Designing a minibinder against a Shouchella DinB-like protein

The target is a DinB-like domain-containing protein from Shouchella.

Target sequence: MHYHLHRQTEMEPRVNMLFSMVEENYERLRGLLEKVSEEELFYKGPGQAYNSIGQLLKHLAFVDLQWNYRIKEEPLPVELEKAYGPELDATGKLPAVESGSTIVDVLDAYDVVFQSFKETCKTLKDEELDKIIPYNDHTATIGWGIWHMADHSRYHQAHLVLMRKWFRQRQ

Starting binder sequence: MSYDFSGKDLEEAKAWLLENIDKLTPVQIQNKVYQFYEQTGSSDHEALLALEEEILEAWEAAQ

Folding the sequences together gives this model.
Amino acid sequence: MHYHLHRQTEMEPRVNMLFSMVEENYERLRGLLEKVSEEELFYKGPGQAYNSIGQLLKHLAFVDLQWNYRIKEEPLPVELEKAYGPELDATGKLPAVESGSTIVDVLDAYDVVFQSFKETCKTLKDEELDKIIPYNDHTATIGWGIWHMADHSRYHQAHLVLMRKWFRQRQ
Amino acid sequence: MSYDFSGKDLEEAKAWLLENIDKLTPVQIQNKVYQFYEQTGSSDHEALLALEEEILEAWEAAQ
């Protein structure tokens, strides 16, 4: 097996390095979800007390969407916020996934977000990675924001692994 | 029940979670640890997941 991060892209070298970290974790995420059925997609763990795989995937897509628009310095369109969001609902829970969705439906929606982010990275200059942008009640550099997208994916991938483990143990 | 984790460390987050454990569900515990992750910019996934597990174990013991 050969492991590498650096890829030939239309991106500047430092942007490409950060993008490739996000891309690596995105590919790992998709590989983690092989053969997820509709039943497993909506399974909420023991006692129905947790976030489902579907909820976690919707959340991951939304946070990446938010970062894409922060990096572009553009407001998130209302239609996209309605389709992918909110980050947390009024009760502090991840929003529900639409009834009848399949893993393909959820992953296709995320891929739209990932491809949009890729196009954003093709337009970035390495110098822009040090630009300071708002991040909730804080600030971040654009470079840190891109790194955080990769980090956030890994954080919730641990939850996805746990959900898959619990689903197999339901018997 | 809101709490601002900005500027807090893991021990402060743990203390708050333990103080409020009888008012929280497992998903709310996970979401609070996630809010700490987001509000502090922490990248110590092992410590975050260990905190989550510790609080979930305490929650289960208190049932």

Every structure here is a computed model, and every verdict on binding is a prediction from scoring the modeled interface, not a measurement.

The first mutant swaps glutamine 39 to serine in the binder's second helix, and predicted affinity is about unchanged. Both residues hydrogen-bond to target His138 through their backbone, which probably explains why the side chain matters little. The starting design remains the parent sequence, the best so far, on which each mutant is built.

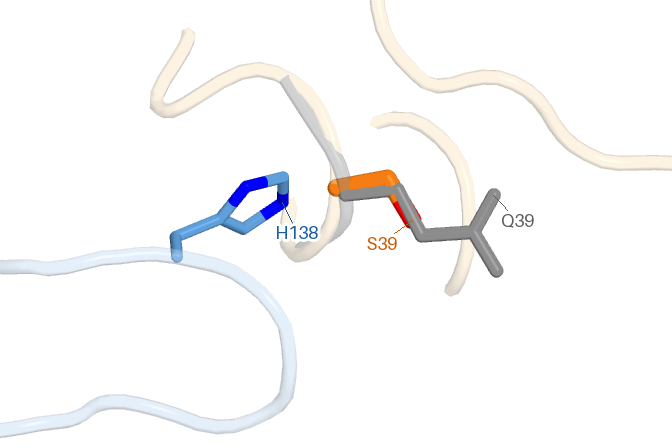
Glutamine 39 to serine beside target His138, with the old side chain gray, the new one orange and target residues blue. In every panel, a dashed line is a polar contact in that particular model; the discussion ignores those that don't recur across predictions.

Swapping glutamate 52 to asparagine, in the binder's third helix, has a negative predicted effect. The glutamate hydrogen-bonds to target His159, whereas the mutant cannot be placed reliably on the target. A shorter, neutral side chain may be unable to sustain that bond.

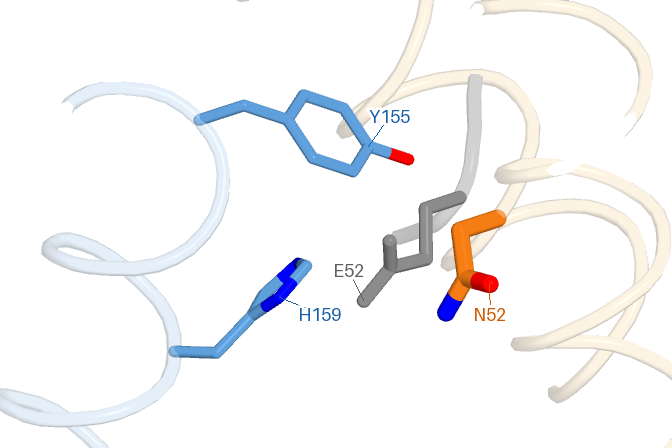
Glutamate 52 to asparagine, with target Tyr155 and His159.

With proline 26 changed to threonine, the binder is inferior by the score. The proline, early in the second helix, rests against Ala49 and Tyr50 in a target loop. The mutant's position is uncertain, so one can only infer that the rigid ring helps shape this contact.

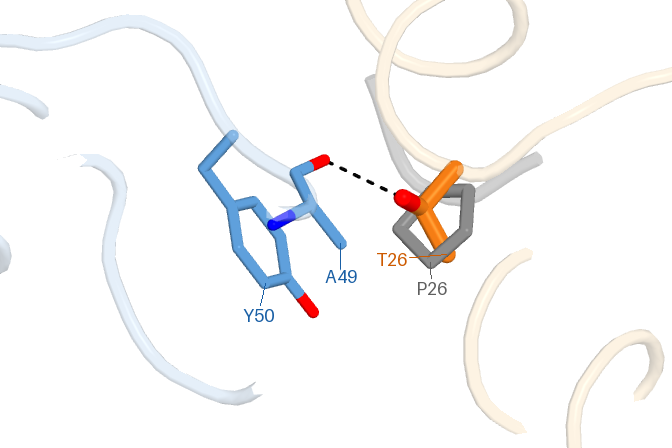
Proline 26 to threonine, with target Ala49 and Tyr50.

Changing serine 43 to threonine leaves the prediction level. Either residue lies against target Trp147 from the loop between the binder's second and third helices, and the added methyl group brings no new contact. The parent sequence stands.

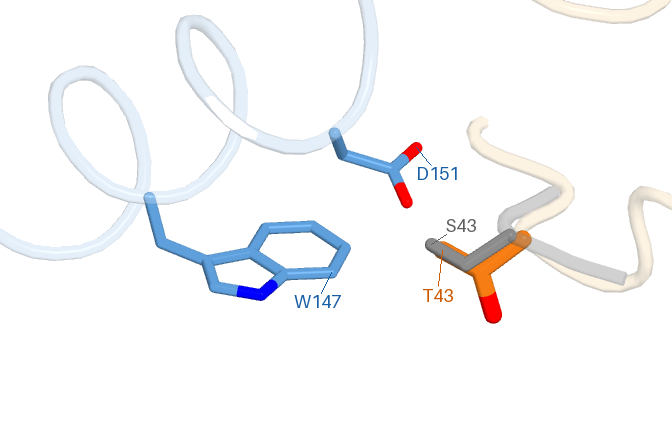
Serine 43 to threonine, with target Trp147 and Asp151.

The swap of tyrosine 34 to aspartate comes out behind in the prediction. From the second helix, the tyrosine hydrogen-bonds to target His59 and Glu87 and presses against His59, Tyr155 and His156. No dependable arrangement emerges for the mutant. Aspartate lacks the ring's reach and surface, and its charge could repel Glu87.

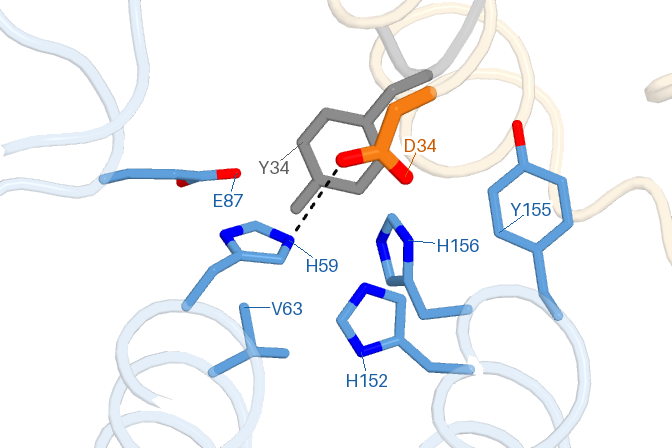
Tyrosine 34 to aspartate among target His59, Val63, Glu87, His152, Tyr155 and His156.

When tyrosine 37, one turn farther along, becomes asparagine, predicted affinity decreases sharply. The tyrosine lies along a target helix, touching His148, His152 and Tyr155 and hydrogen-bonding to Asp151 and the backbone of His152. The mutant has no trustworthy docked structure, and asparagine is probably too short to span this site.

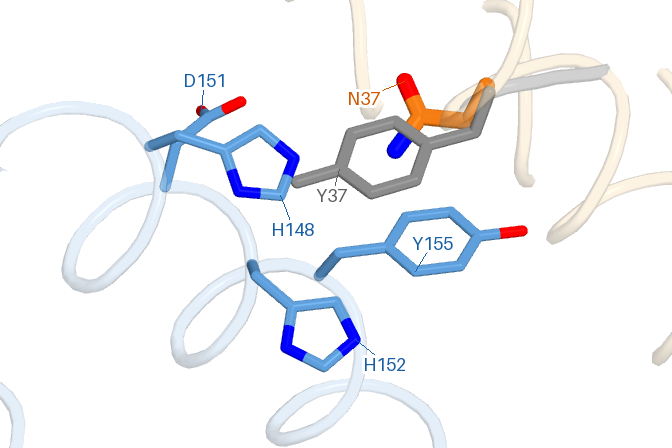
Tyrosine 37 to asparagine, with target His148, Asp151, His152 and Tyr155.

Tyrosine 37 to histidine is inferior by the score, and the model leaves the binder's placement in doubt. Histidine offers an aromatic ring but reaches less far than tyrosine, perhaps not far enough to bond with target Asp151.

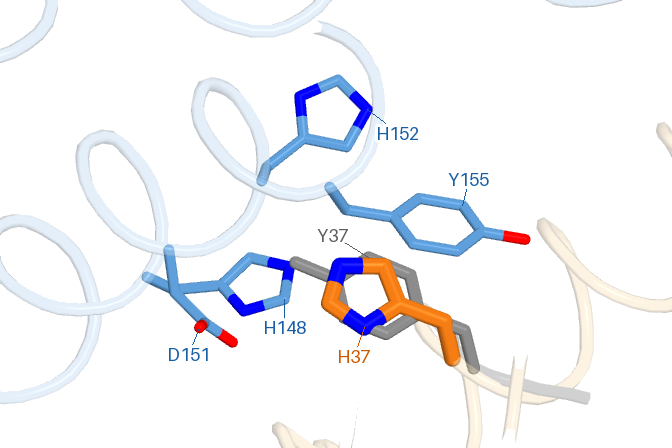
Tyrosine 37 to histidine, with target His148, Asp151, His152 and Tyr155.

Tyrosine 37 to arginine comes out about even in the prediction. Arginine forms a salt bridge with target Asp151 and still leans on Tyr155, though it gives up the contacts with His148 and His152. Binder Tyr34 picks up His152, while binder Asn31 loses its hydrogen bond to target Asn51. The swaps at position 37 suggest that length and a polar tip for Asp151 matter more than a ring. The parent sequence keeps its tyrosine.

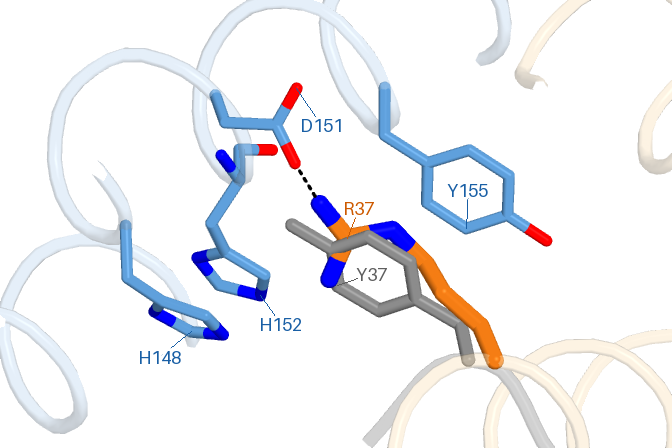
Tyrosine 37 to arginine, with target His148, Asp151, His152 and Tyr155.

The predicted effect of swapping leucine 48 to methionine is negative. Leucine, in the third helix, sits against target Tyr155, and the mutant yields no convincing complex. Both side chains are hydrophobic, so leucine's branched, less flexible shape may be what suits this spot.

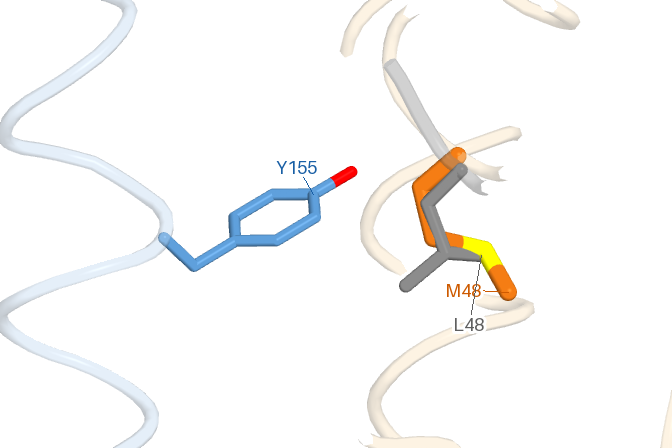
Leucine 48 to methionine beside target Tyr155.

A mutant combining valine 27 to tyrosine with tyrosine 34 to arginine falls behind in the prediction. In the parent sequence, Val27 nestles against target Tyr50 and Lys93 and shares a backbone hydrogen bond with Ala49, while Tyr34 engages target His59 and Glu87. The mutant's binding mode is unresolved. Crowding at 27 or the missing ring at 34 could be responsible, and the two cannot be separated.

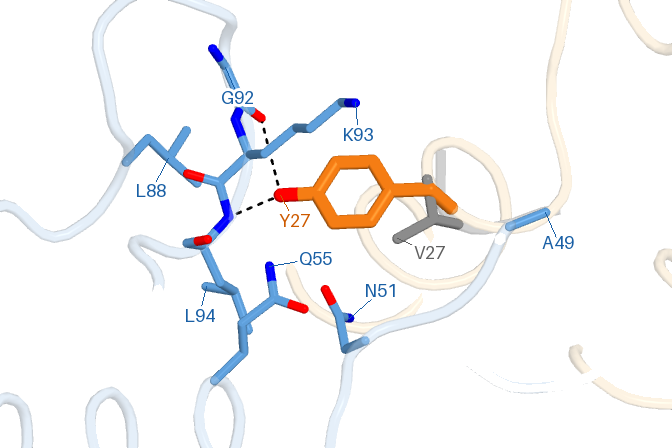
Valine 27 to tyrosine, with target Ala49, Asn51, Gln55, Leu88, Gly92, Lys93 and Leu94.

Predicted affinity increases when threonine 25 becomes glutamate. The threonine, in the loop before the second helix, has no lasting contact with the target, but glutamate reaches target Lys93 and forms a salt bridge. That charge pairing is the likely benefit, although binder Glu38 also gains a backbone hydrogen bond to target Tyr135 and binder Leu49 meets target His159. This mutant becomes the parent sequence.

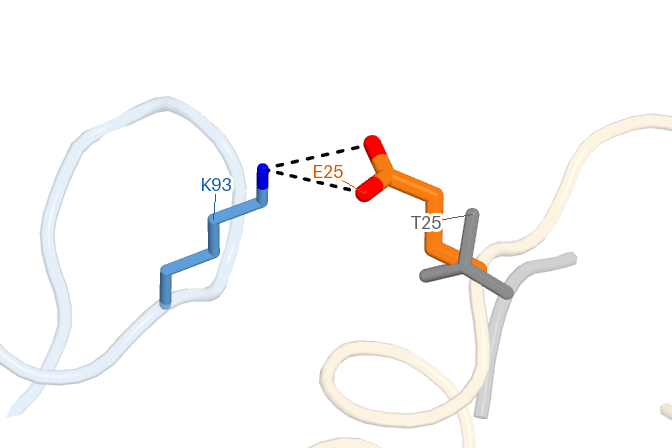
Threonine 25 to glutamate beside target Lys93.

Swapping leucine 56 to histidine in the third helix is superior by the score. Both residues lean on target Tyr50, and the differences lie elsewhere. Binder Gln30 gains hydrogen bonds to target Asn51 and His159, and binder Val27 settles against Ala49. Meanwhile binder Pro26 and Gln30 leave Tyr50, and binder Tyr34 loses its bond to His59. The gain may reflect this small reseating more than any one contact. His56 joins Glu25 in the parent sequence.

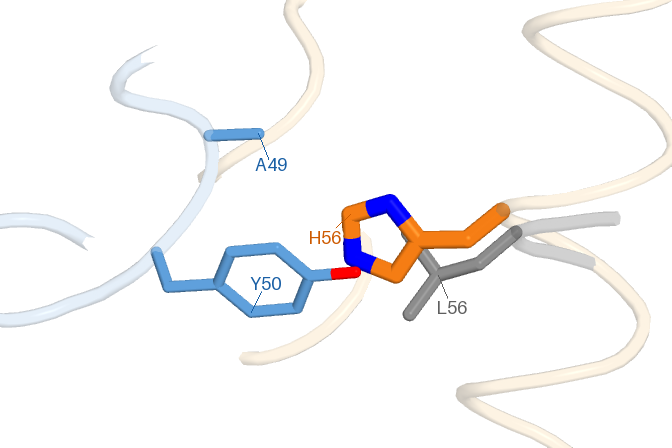
Leucine 56 to histidine, with target Ala49 and Tyr50.

For valine 27 to serine, the predicted effect is negative. Valine now fits among target Ala49, Tyr50, Asn51 and Lys93. Serine hydrogen-bonds to Lys93 but loses that packing, along with the backbone bond to Ala49. A polar contact seems a poor exchange for a snug nonpolar fit, even with binder Tyr34 bonding to His59 again.

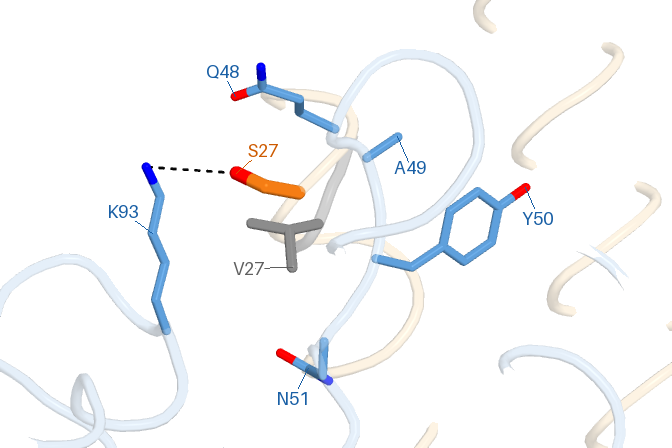
Valine 27 to serine, with target Gln48, Ala49, Tyr50, Asn51 and Lys93.

Together, serine 6 to threonine and lysine 32 to leucine decrease predicted affinity. Ser6, in a binder loop, hydrogen-bonds to target His138, which threonine only grazes. Neither residue at 32, in the second helix, holds a contact with the target. Binder Gln30 also loses its bond to target His159, and binder Asn31 stops touching Leu88. The lost His138 bond is a plausible cause, but an indirect effect of Leu32 cannot be excluded.

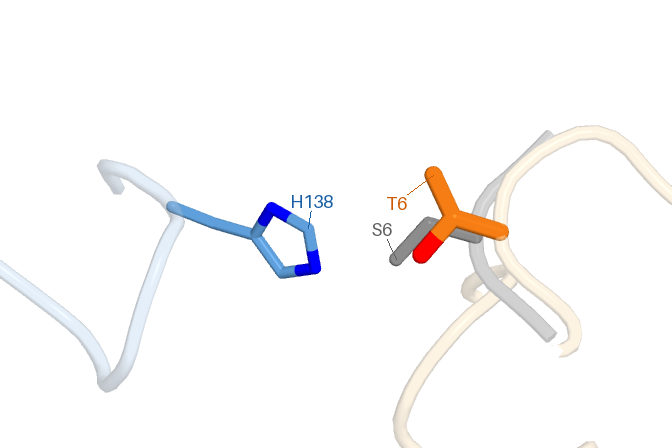
Serine 6 to threonine beside target His138.

The mutant with leucine 49 swapped to histidine comes out ahead in the prediction. From the third helix, leucine touches target Ala158 and His159. Histidine keeps these contacts, adds packing against Tyr155 and hydrogen-bonds to that residue's backbone, so a ring that both packs and bonds appears to suit the site. Binder Tyr34 also regains its bond to His59 and its packing on Tyr155, while binder Gln30 loses its bond to His159. His49 is carried forward.

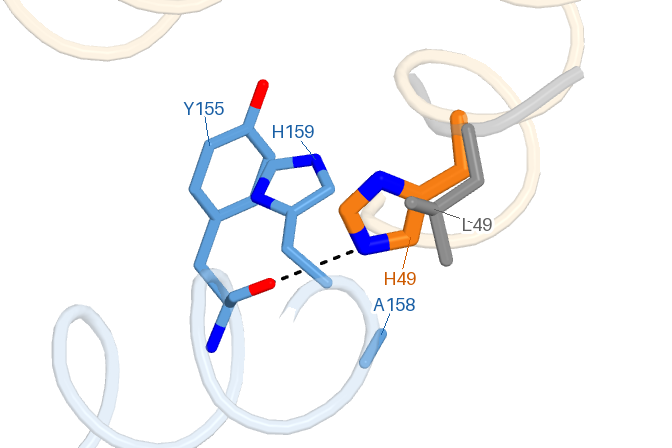
Leucine 49 to histidine, with target Tyr155, Ala158 and His159.

Histidine 56 to valine is roughly equal by the score. In the current parent sequence, histidine both touches and hydrogen-bonds to target Tyr50, while valine hardly reaches it. Binder Pro26 and Gln30 return to Tyr50, perhaps compensating, although binder Gln28 and Gln30 lose bonds to target Thr91 and Asn51, respectively. The contacts do not clearly explain why valine matches histidine when leucine did not. His56 stays.

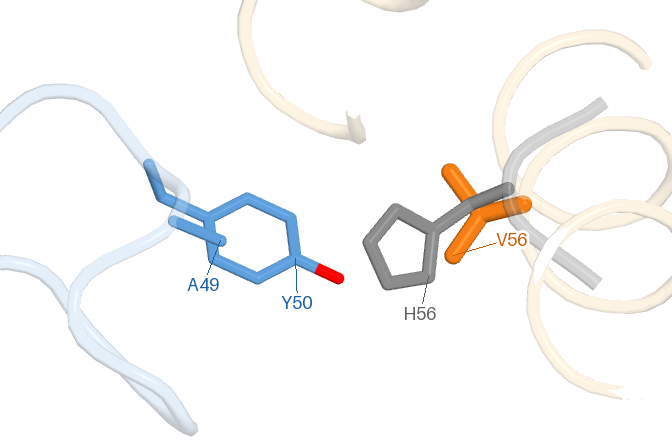
Histidine 56 to valine, with target Ala49 and Tyr50.

Pairing glutamate 38 to serine with histidine 56 to tyrosine has a positive predicted effect. In the second helix, Glu38 hydrogen-bonds to target Tyr135 and His148, whereas serine holds Tyr135 through both side chain and backbone. The swap also removes a negative charge that lay near target Glu87 in the starting model. Tyr56 keeps the packing on target Tyr50 and trades histidine's hydrogen bond there for one to the backbone of Ala49, which it also rests against. Elsewhere, binder Tyr34 gains packing on His152 but loses its bond to His59, and binder Glu52 loses some contact with Tyr155 and His159. Either swap or both could account for the gain, and both enter the parent sequence.

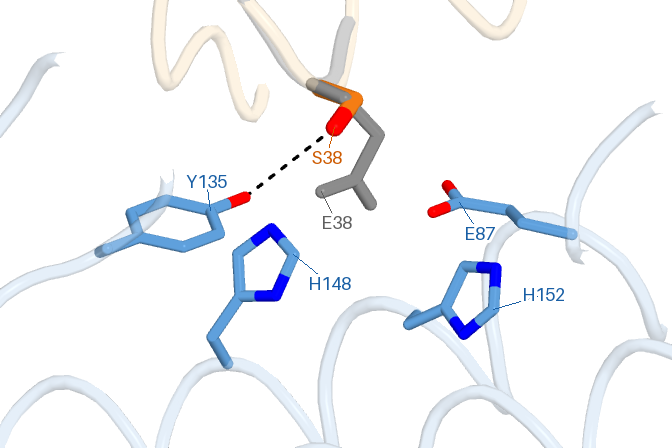
Glutamate 38 to serine, with target Glu87, Tyr135, His148 and His152.

Changing histidine 45 to tryptophan puts the mutant far behind in the prediction. Both residues, early in the third helix, hydrogen-bond to target Asp151 and lie against Asp151, Arg154 and Tyr155. The contacts therefore do not explain the drop, though the larger ring may fit with strain. The parent sequence keeps His45.

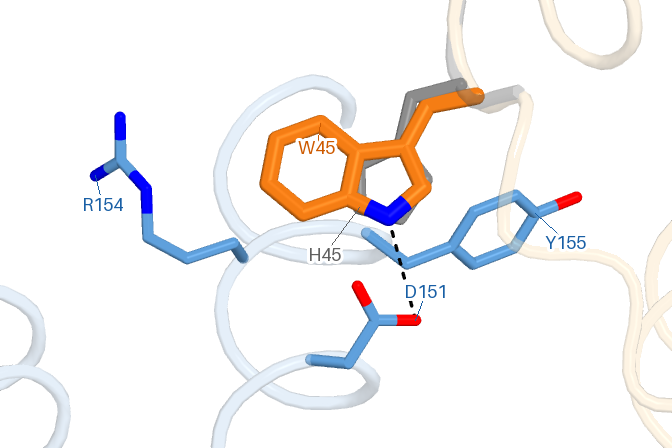
Histidine 45 to tryptophan, with target Asp151, Arg154 and Tyr155.

The best design overall carries threonine 25 to glutamate, glutamate 38 to serine, leucine 49 to histidine and leucine 56 to tyrosine. It is far superior to the starting design by the score, and its interface is modeled with confidence.

Final binder sequence: MSYDFSGKDLEEAKAWLLENIDKLEPVQIQNKVYQFYSQTGSSDHEALHALEEEIYEAWEAAQ

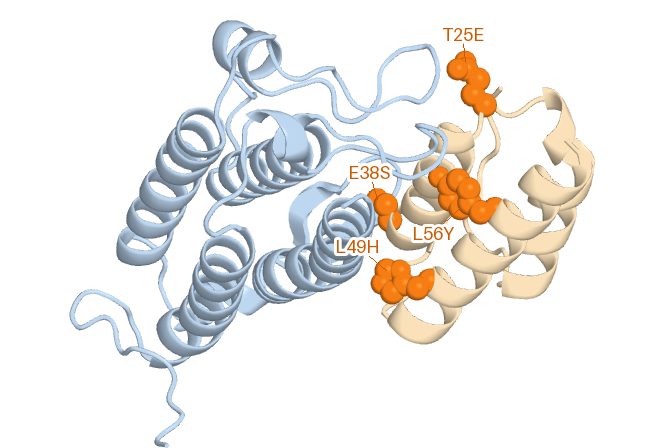
The final complex, with the target pale blue, the binder pale orange and the side chains that differ from the start as orange spheres.

Against this target, the predictions favor side chains that combine packing with hydrogen bonding along the histidine-rich helical face from His148 to His159. Binder position 37 needs a long side chain that reaches target Asp151, either tyrosine or arginine, and position 34 suits a tyrosine between target His59 and Glu87. Around target Tyr155 and His159, the preferred binder residues are histidine at 45 and 49, leucine at 48 and glutamate at 52.

At the target's Ala49 and Tyr50 loop, the predictions favor the binder's compact Pro26 and Val27, with Glu25 alongside to pair with target Lys93. Binder Tyr56 and Ser38 are favored as a pair, while positions 39 and 43 tolerate the modest swaps tried. The predictions argue against short side chains at 34, 37 or 52, small polar replacements at 26 or 27, methionine at 48, tryptophan at 45, and the combination of Thr6 with Leu32.